# Nanobody design against an LprI-like domain

The target was the lysozyme inhibitor LprI-like N-terminal domain-containing protein from Candidatus Accumulibacter.

Target sequence: MIGINGNALAPMVALIAICWLGIQENAWAANQDCTQAVSSAEMLTCANQRYEAADAELNRIYQQLASQLPQQRRGQLKAAQKAWIVFRDQNAAFVAGAAEGGTQYPILQVSELAEMTEQRTQQLQAHIQ

Starting nanobody, numbered sequentially along the chain: QVQLVQSGGGLVQAGGSLRLSCAASVRLFGIQDVGWYRQAPGKQRELVADILSGGYTDYADSGKGRFTISRDNAKNTVYLQMNRLKPEDTAVYYCHALRIGRSGGEAWGQGTQVTVSS

Predicted complex (target, then binder):
């Protein structure tokens, strides 16, 4: 991690920063409540934040891929996405079933939704030119 | 579940125009693909036009240059403006929505008849 040495920082020195060193890193650490989440409510909030971010990125990538495809291939993508949504929801419920009736159930469910959504984004990104 | 309510069909003479509407039960920002399909008697349902949430539109050759799809996010409504209608455009028209992420799924409108007389 070399960015602190300043050669790449010429215009940003106005803020220095305190070594923002990781300015992004430190700012992001200050916003990483989720590295310190210990209660079920905090964990669920963090899982939802992860899922919201994953969902937004999948939607962005889907739009980008779909806009590049001819009509027939867009139809195939749409059909695949419909099937994936059904699988995603059923799989997340299956995974969460290990904690049925407990406070971990929604945390497991949303965490699996987030992970599957991140993976789906990678699958679709592979087809973007 | 998304519900789609259509309006606007009817009988029109060749060369005329109609505007179809499809109102969604959720905000259009959460719907990634909205389209119009049509089905004539004895034929398979076919795409007419669709619009992505980012604004990209696509048209089947049969309506290209005559049909325009648009979104009004404030009214949660998607429109199909059909100009210079031909008897071959006679069909039941269905709007279709796909949400691809959270609370995802497919929804169809109830269908509206468009009849173009010669």
């Amino acid at each position: 991690m070399i960015g602190i040495n300043g050669n790449a920082l010429a215009p940003m020195v106005a803020l220095i920063a305190i070594c923002w060193l990781g300015i992004q890193e430190n700012a992001w650490a200050a916003n990483q409540d989720c590295t310190q989440a210990v209660s079920s409510a905090e964990m669920l909030t963090c899982a939802n934040q992860r899922y919201e971010a994953a969902d937004a990125e999948l939607n962005r990538i889907y739009q980008q891929l779909a806009s590049q495809l001819p009509q027939q291939r867009r139809g195939q993508l749409k059909a695949a996405q419909k099937a994936w949504i059904v699988f995603r929801d059923q799989n997340a419920a299956f995974v969460a079933g290990a904690a049925e009736g407990g406070t971990q159930y929604p945390i497991l469910q949303v965490s699996e939704l987030a992970e599957m959504t991140e993976q789906r984004t990678q699958q679709l990104q592979a087809h973007i030119q | 579940q998304v519900q789609l309510v259509q309006s606007g069909g009817g009988l029109v003479q060749a060369g005329g125009s109609l505007r179809l509407s499809c109102a969604a039960s959720v905000r259009l920002f959460g719907i990634q693909d909205v389209g119009w399909y049509r089905q004539a008697p004895g034929k398979q349902r076919e795409l007419v036009a669709d619009i992505l949430s980012g604004g990209y539109t696509d048209y089947a050759d049969s309506g290209k240059g005559r049909f325009t799809i648009s979104r009004d996010n404030a009214k949660n409504t998607v429109y199909l403006q059909m100009n210079r209608l031909k008897p071959e455009d006679t069909a039941v028209y269905y709007c279709h929505a796909l949400r691809i992420g959270r609370s995802g799924g497919e929804a169809w409108g109830q269908g509206t008849q468009v009849t173009v007389s010669s």

All structures and binding effects described here were computed, not measured.

1. The first mutant carried I100T and G101V in CDR3. I100 had rested against target N59, Y62 and Q81, and the G101 backbone had hydrogen-bonded to target R88. Its predicted binding was judged far better than the starting design's, and it became the template, the best design so far. T100 hydrogen-bonded to target D55 and N59, and through its backbone to Y51 and R88, while V101 kept its backbone bond. The added polar contacts may have helped, but the mutations were not tested separately.

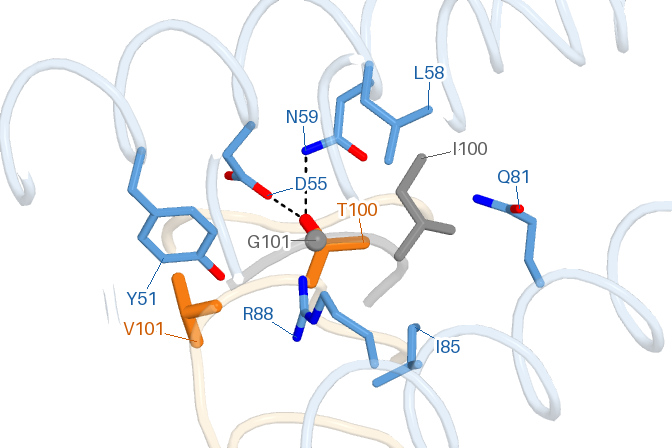
I100T and G101V near target D55, N59 and R88, with old side chains gray, new ones orange and target residues blue. Each close-up shows one of several predicted models, with close polar atoms joined by dashes; the description keeps to bonds found in a majority of the models.

2. T100F was combined with R102Y, also in CDR3. T100 had bonded to target D55 and N59, and R102 had contacted target Y51, Q109 and L113. The mutant was predicted to bind less strongly than the template and was dropped. F100 lay against target L58, N59, Y62 and Q81, while Y102 kept the arginine's partners and added target D89. Losing the threonine's hydrogen bonds may have outweighed the new packing in this version of the loop.

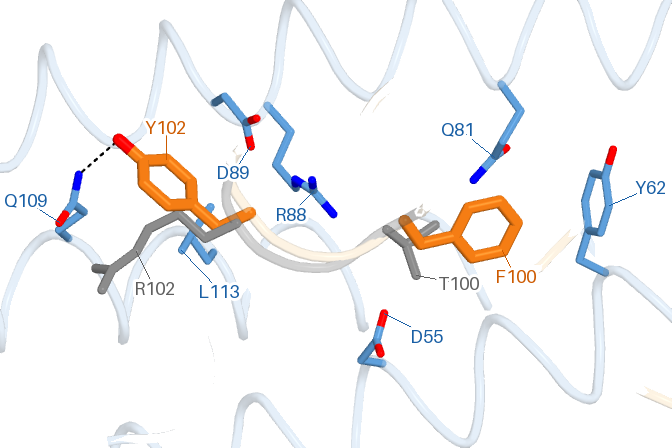
T100F and R102Y with target Y62, Q81, D89 and L113.

3. R102Y was next paired with S103G. R102 had touched target Y51, Q109 and L113, and the S103 backbone had bonded to target D89. The modelled interaction gained strength, making this the template. Y102 added packing against target D89 and Q109, and G103 preserved the backbone bond. Glycine's flexibility may have helped the loop seat the ring.

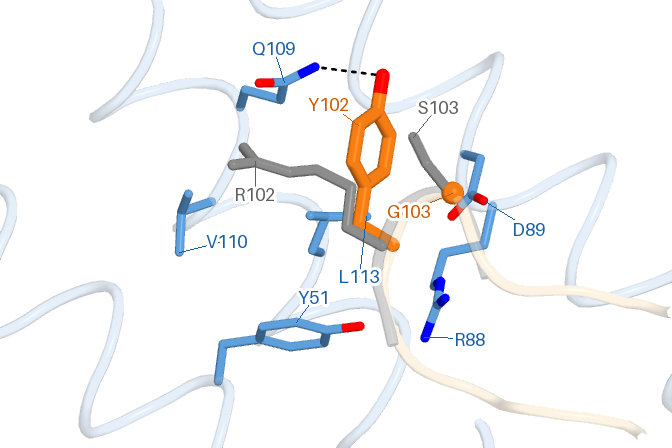
R102Y and S103G with target D89, Q109 and L113.

4. D33N in CDR1 and D58G in CDR2 replaced aspartates that formed salt bridges with target K78 and R74, respectively. The pair likely made a much looser binder and was not kept. N33 still hydrogen-bonded to K78, but G58 hardly reached R74, and binder D50 also lost its bridge to K78. This basic patch appeared to need negative charge opposite it.

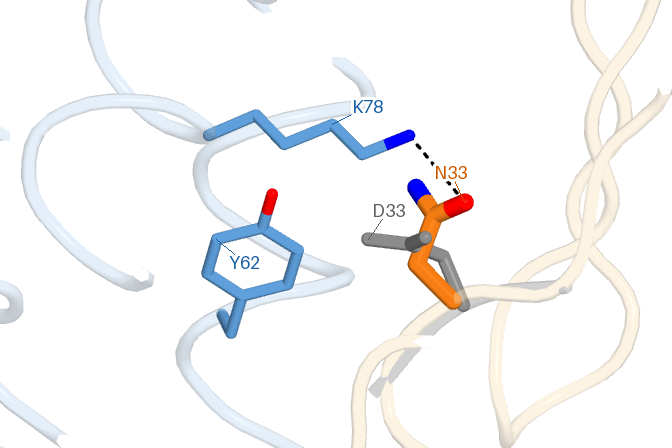
D33N near target Y62 and K78, with the old binder overlaid on the new pose.

5. Q32Y in CDR1 came with L98V in CDR3. Q32 had hydrogen-bonded to target Y62 and Q81, and L98 had leaned on target K82 and I85. The complex was expected to form far less readily, so the template stayed. The binder shifted on the target, Y32 found no stable partner, and the shorter V98 no longer reached I85. Either loss could have been responsible.

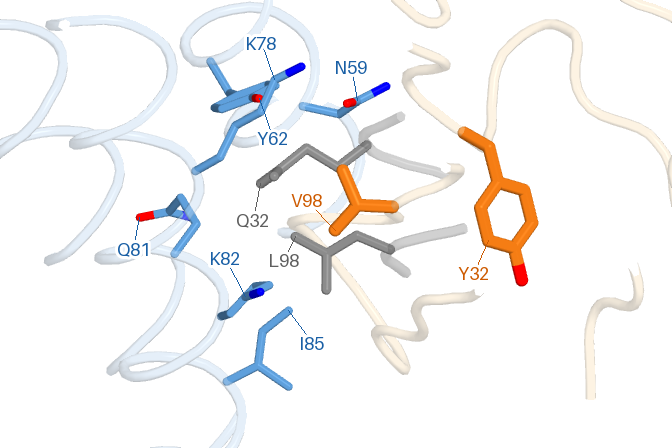
L98V and Q32Y with target Y62, Q81, K82 and I85.

6. Y56W in CDR2 was tested with T100I. Y56 had touched target Q63 and S67 and hydrogen-bonded to R74, while T100 had bonded to target D55 and N59. Predicted binding was judged far worse, and neither mutation was retained. W56 lay against target S67 and R74, and I100 against D55 and I85. Both had lost their side-chain hydrogen bonds, apparently without enough packing to compensate.

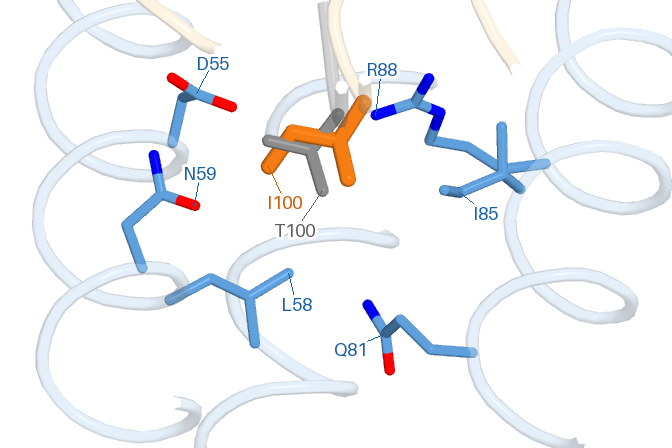
T100I with target D55, N59 and I85.

7. T100F was tried alone, again replacing the hydroxyl that bonded to target D55 and N59. This mutant was predicted to bind more strongly and became the template. The ring nestled among target L58, Y62, Q81 and I85, and the backbone still bonded to R88, so burying an aromatic group probably repaid the lost polar contacts. The design differed from mutant 2 only by S103G, suggesting that the loop needed that glycine to benefit from its rings.

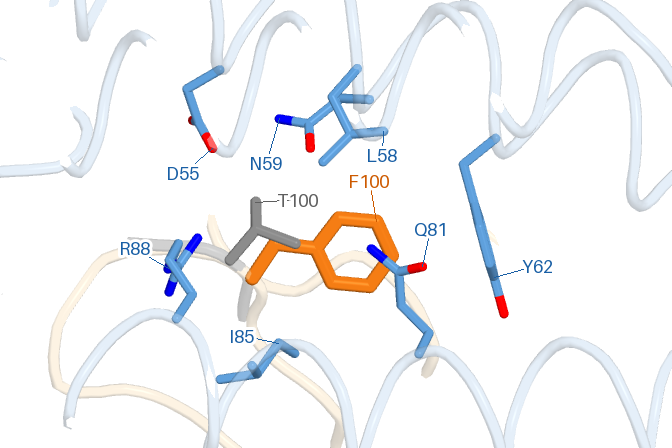
T100F with target L58, Y62, Q81 and I85.

8. F100L and E106S, both in CDR3, replaced the ring beside target L58 and Y62 and a glutamate that paired with target K82. The computed interaction lost a great deal of strength, and the template was unchanged. No reliable binding position emerged, so new contacts could not be assigned. Reduced packing and the missing charge were both plausible causes.

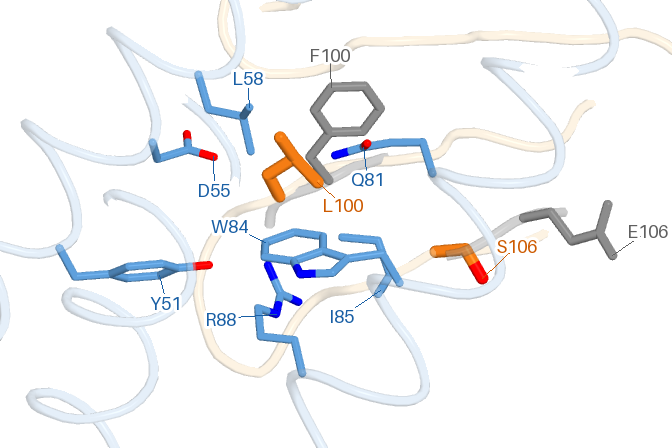
F100L and E106S with target L58, Q81, W84 and I85.

9. F100Y was combined with G103D. F100 had sat against target L58, Y62, Q81 and I85, and the G103 backbone had bonded to target D89. These mutations likely loosened binding greatly and were discarded. The binder's placement was uncertain. The added hydroxyl may have fitted poorly, or D103 may have restricted the loop and repelled D89.

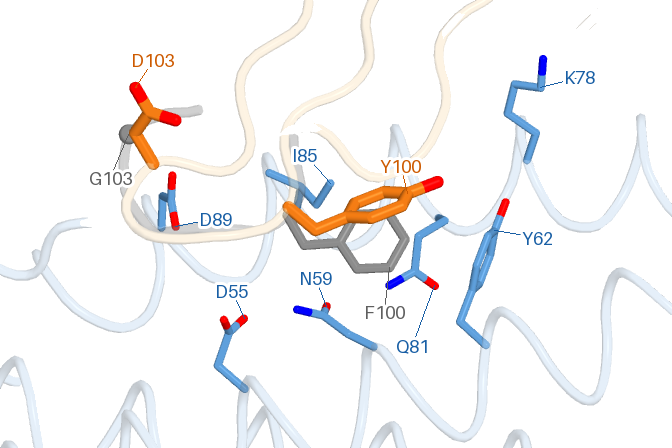
F100Y and G103D overlaid on the template's pose, with target Y62, Q81 and D89.

10. Q32N was paired with Y59H in CDR2. Q32 by now rested against target N59, and the binder's Y59 backbone bonded to target Q71. The complex was expected to form more readily, and this mutant became the template. N32 hydrogen-bonded to target N59, while H59 kept the backbone bond. The shorter amide may have been better placed, although its effect was not isolated.

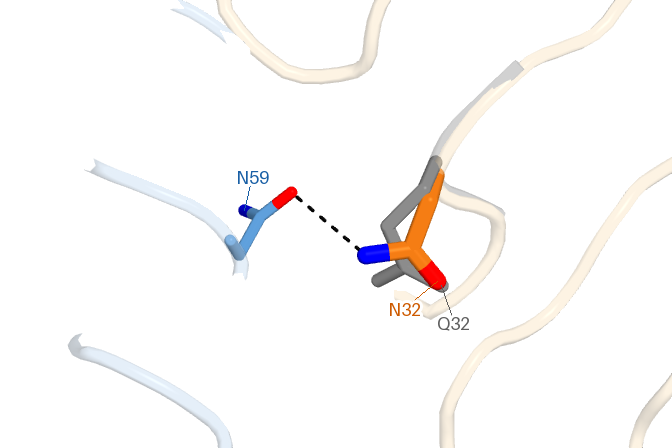
Q32N beside target N59.

11. F100Y was tested with Y102A. F100 had contacted target L58, N59, Y62 and Q81, while Y102 had covered target D89 and L113 and bonded to Q109. Predicted binding was judged far worse, and the mutant was set aside. It gave no dependable pose. Removing the ring at 102 probably cost packing, though tyrosine at 100 was common to this mutant and mutant 9.

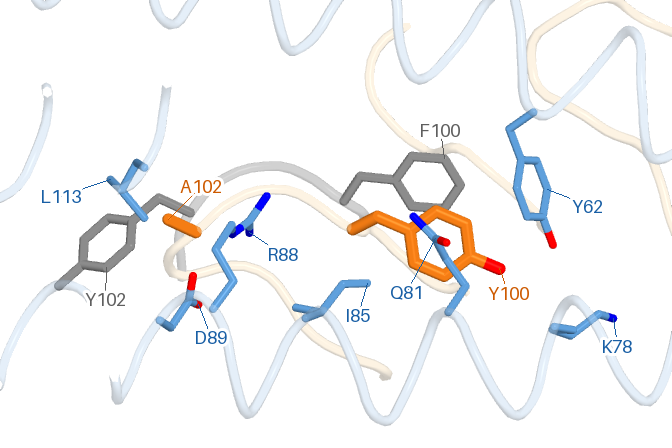
F100Y and Y102A overlaid on the template's pose, with target Y62, D89 and L113.

12. N32T and F100V replaced the amide bonded to target N59 and the ring beside target L58 and Y62. The mutant was predicted to bind far less strongly and was not carried forward. Its position on the target was unresolved. Both side chains may have been too short to maintain the old contacts.

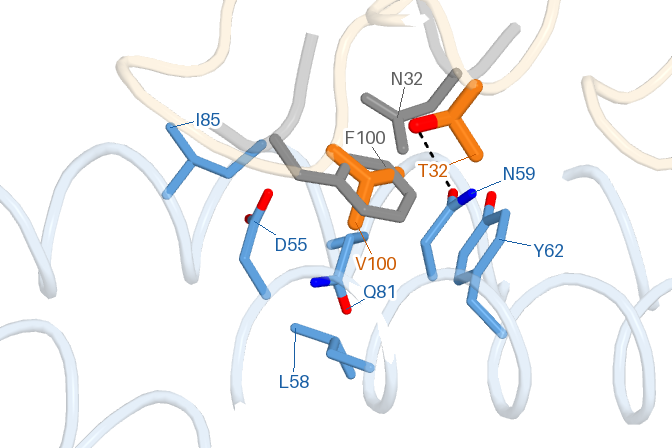
F100V and N32T with target L58, N59 and Y62.

13. H59N came with G104F in CDR3. The H59 backbone had bonded to target Q71, whereas G104 had only grazed target D89. The modelled interaction lost strength, leaving the template in place. Binder N59 scarcely met Q71, and F104 made no lasting contact. The backbone bonds from binder V101 and G103 to target R88 and D89 disappeared, perhaps because replacing the glycine distorted the loop.

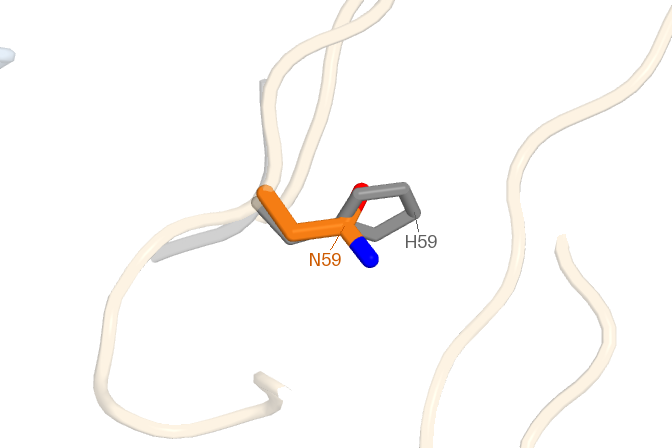
H59N, with no target residue close enough to be drawn.

14. G54T in CDR2 was combined with R99F in CDR3. The G54 backbone had bonded to target Q63, and R99 had just brushed target I85. The pair likely made a much looser binder and was dropped. T54 touched Q63 without the hydrogen bond, binder S53 lost its bond to target N59, and F99 remained peripheral. The CDR2 turn may have depended on glycine.

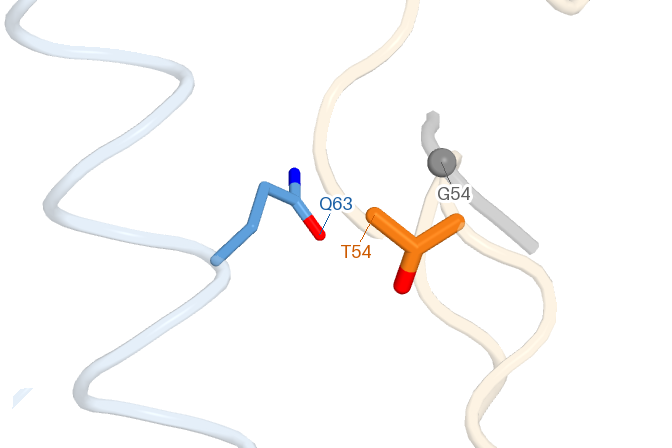
G54T beside target Q63.

15. L98E alone replaced the leucine lying against target K82 and I85. The complex was expected to form far less readily, so leucine stayed. The mutant could not be placed with confidence. Despite the nearby lysine, the site seemed to need a nonpolar group to cover I85 and the hydrocarbon stem of K82.

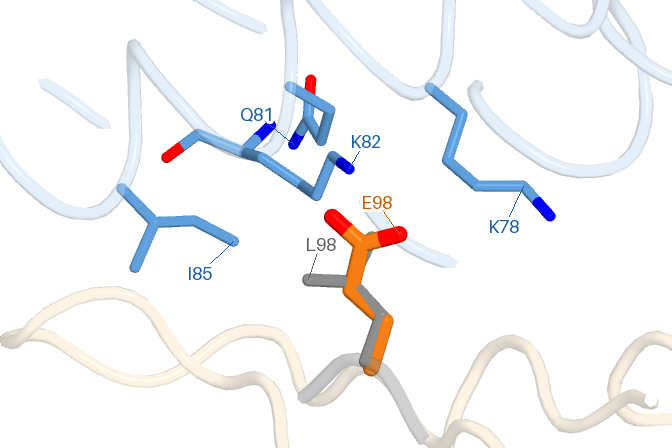
L98E overlaid on the template's pose, with target K82 and I85.

16. D33Y and F100S replaced the salt-bridge partner of target K78 and the ring beside target L58 and Y62. Predicted binding was judged far worse, and both were discarded. No trustworthy complex was obtained. Losing charge pairing and aromatic packing together probably left the binder poorly anchored.

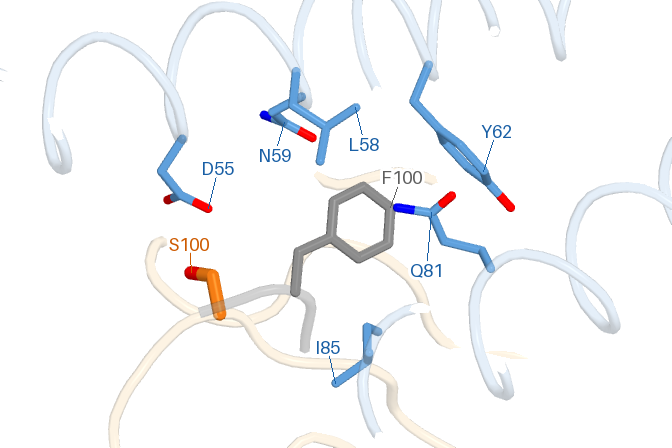
F100S overlaid on the template's pose, with target L58, Y62 and I85.

17. G54R was paired with L98D. G54 had made a backbone bond to target Q63, and L98 had touched target K82 and I85. The mutant was predicted to bind far less strongly and was not adopted. Its pose was also uncertain. The result was consistent with mutants 14 and 15, which likewise put a side chain at 54 or an acid at 98.

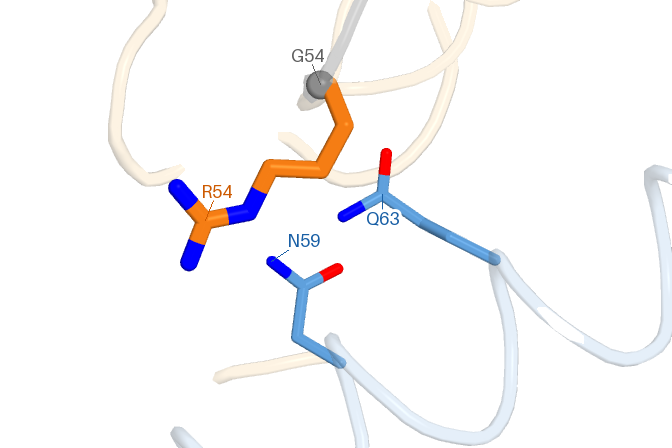
G54R overlaid on the template's pose, with target N59 and Q63.

18. L52F in CDR2 came with G105N in CDR3. L52 had rested on target Q63, and G105 had lightly touched target I85. The computed interaction lost much of its strength, and the template was retained. F52 spread across target Y62, Q63 and A66, while N105 only skimmed target V86. These contacts did not explain the loss.

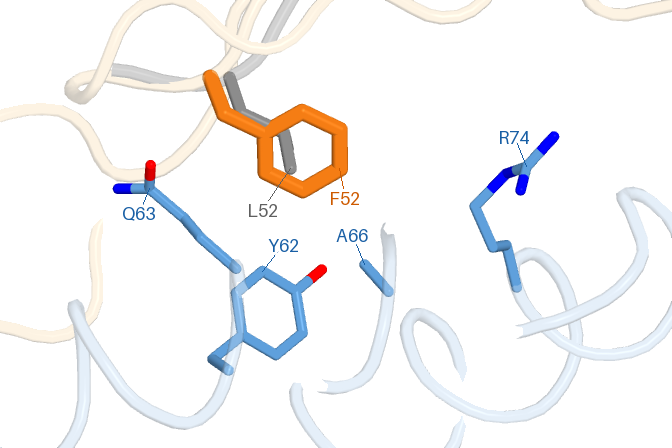
L52F with target Y62, Q63 and A66.

The best design overall was mutant 10, which carried Q32N, Y59H, I100F, G101V, R102Y and S103G and was predicted to bind far better than the starting nanobody.

Final sequence: QVQLVQSGGGLVQAGGSLRLSCAASVRLFGINDVGWYRQAPGKQRELVADILSGGYTDHADSGKGRFTISRDNAKNTVYLQMNRLKPEDTAVYYCHALRFVYGGGEAWGQGTQVTVSS

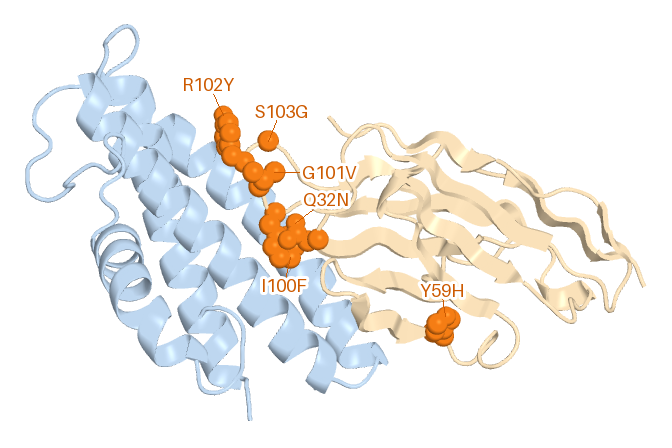
The whole final complex, with the target pale blue, the binder pale orange and side chains that differ from the start as orange spheres.

The predictions favored a binder that gripped this helical surface with CDR3. That meant phenylalanine at 100 against target L58, N59, Y62 and Q81, leucine at 98 over target K82 and I85, and tyrosine at 102 by target D89, Q109 and L113. Glycine at 103 appeared to support this arrangement, and the loop's backbone bonded to target Y51, R88 and D89.

Around that core, the favored design matched charges, with binder D33 and D50 facing target K78, D50 and D58 facing R74, and E106 facing K82. Small polar side chains at binder 32 and 53, together with the G54 backbone, bonded to target N59 and Q63.

The clearest thing to avoid was an acid at 98. The predictions also went against removing the acids at 33, 58 or 106, putting tyrosine or smaller side chains in place of F100, trimming Y102, and replacing the glycines at 54 or 103 to 105. Those changes were tested only in pairs, so their individual costs remained uncertain.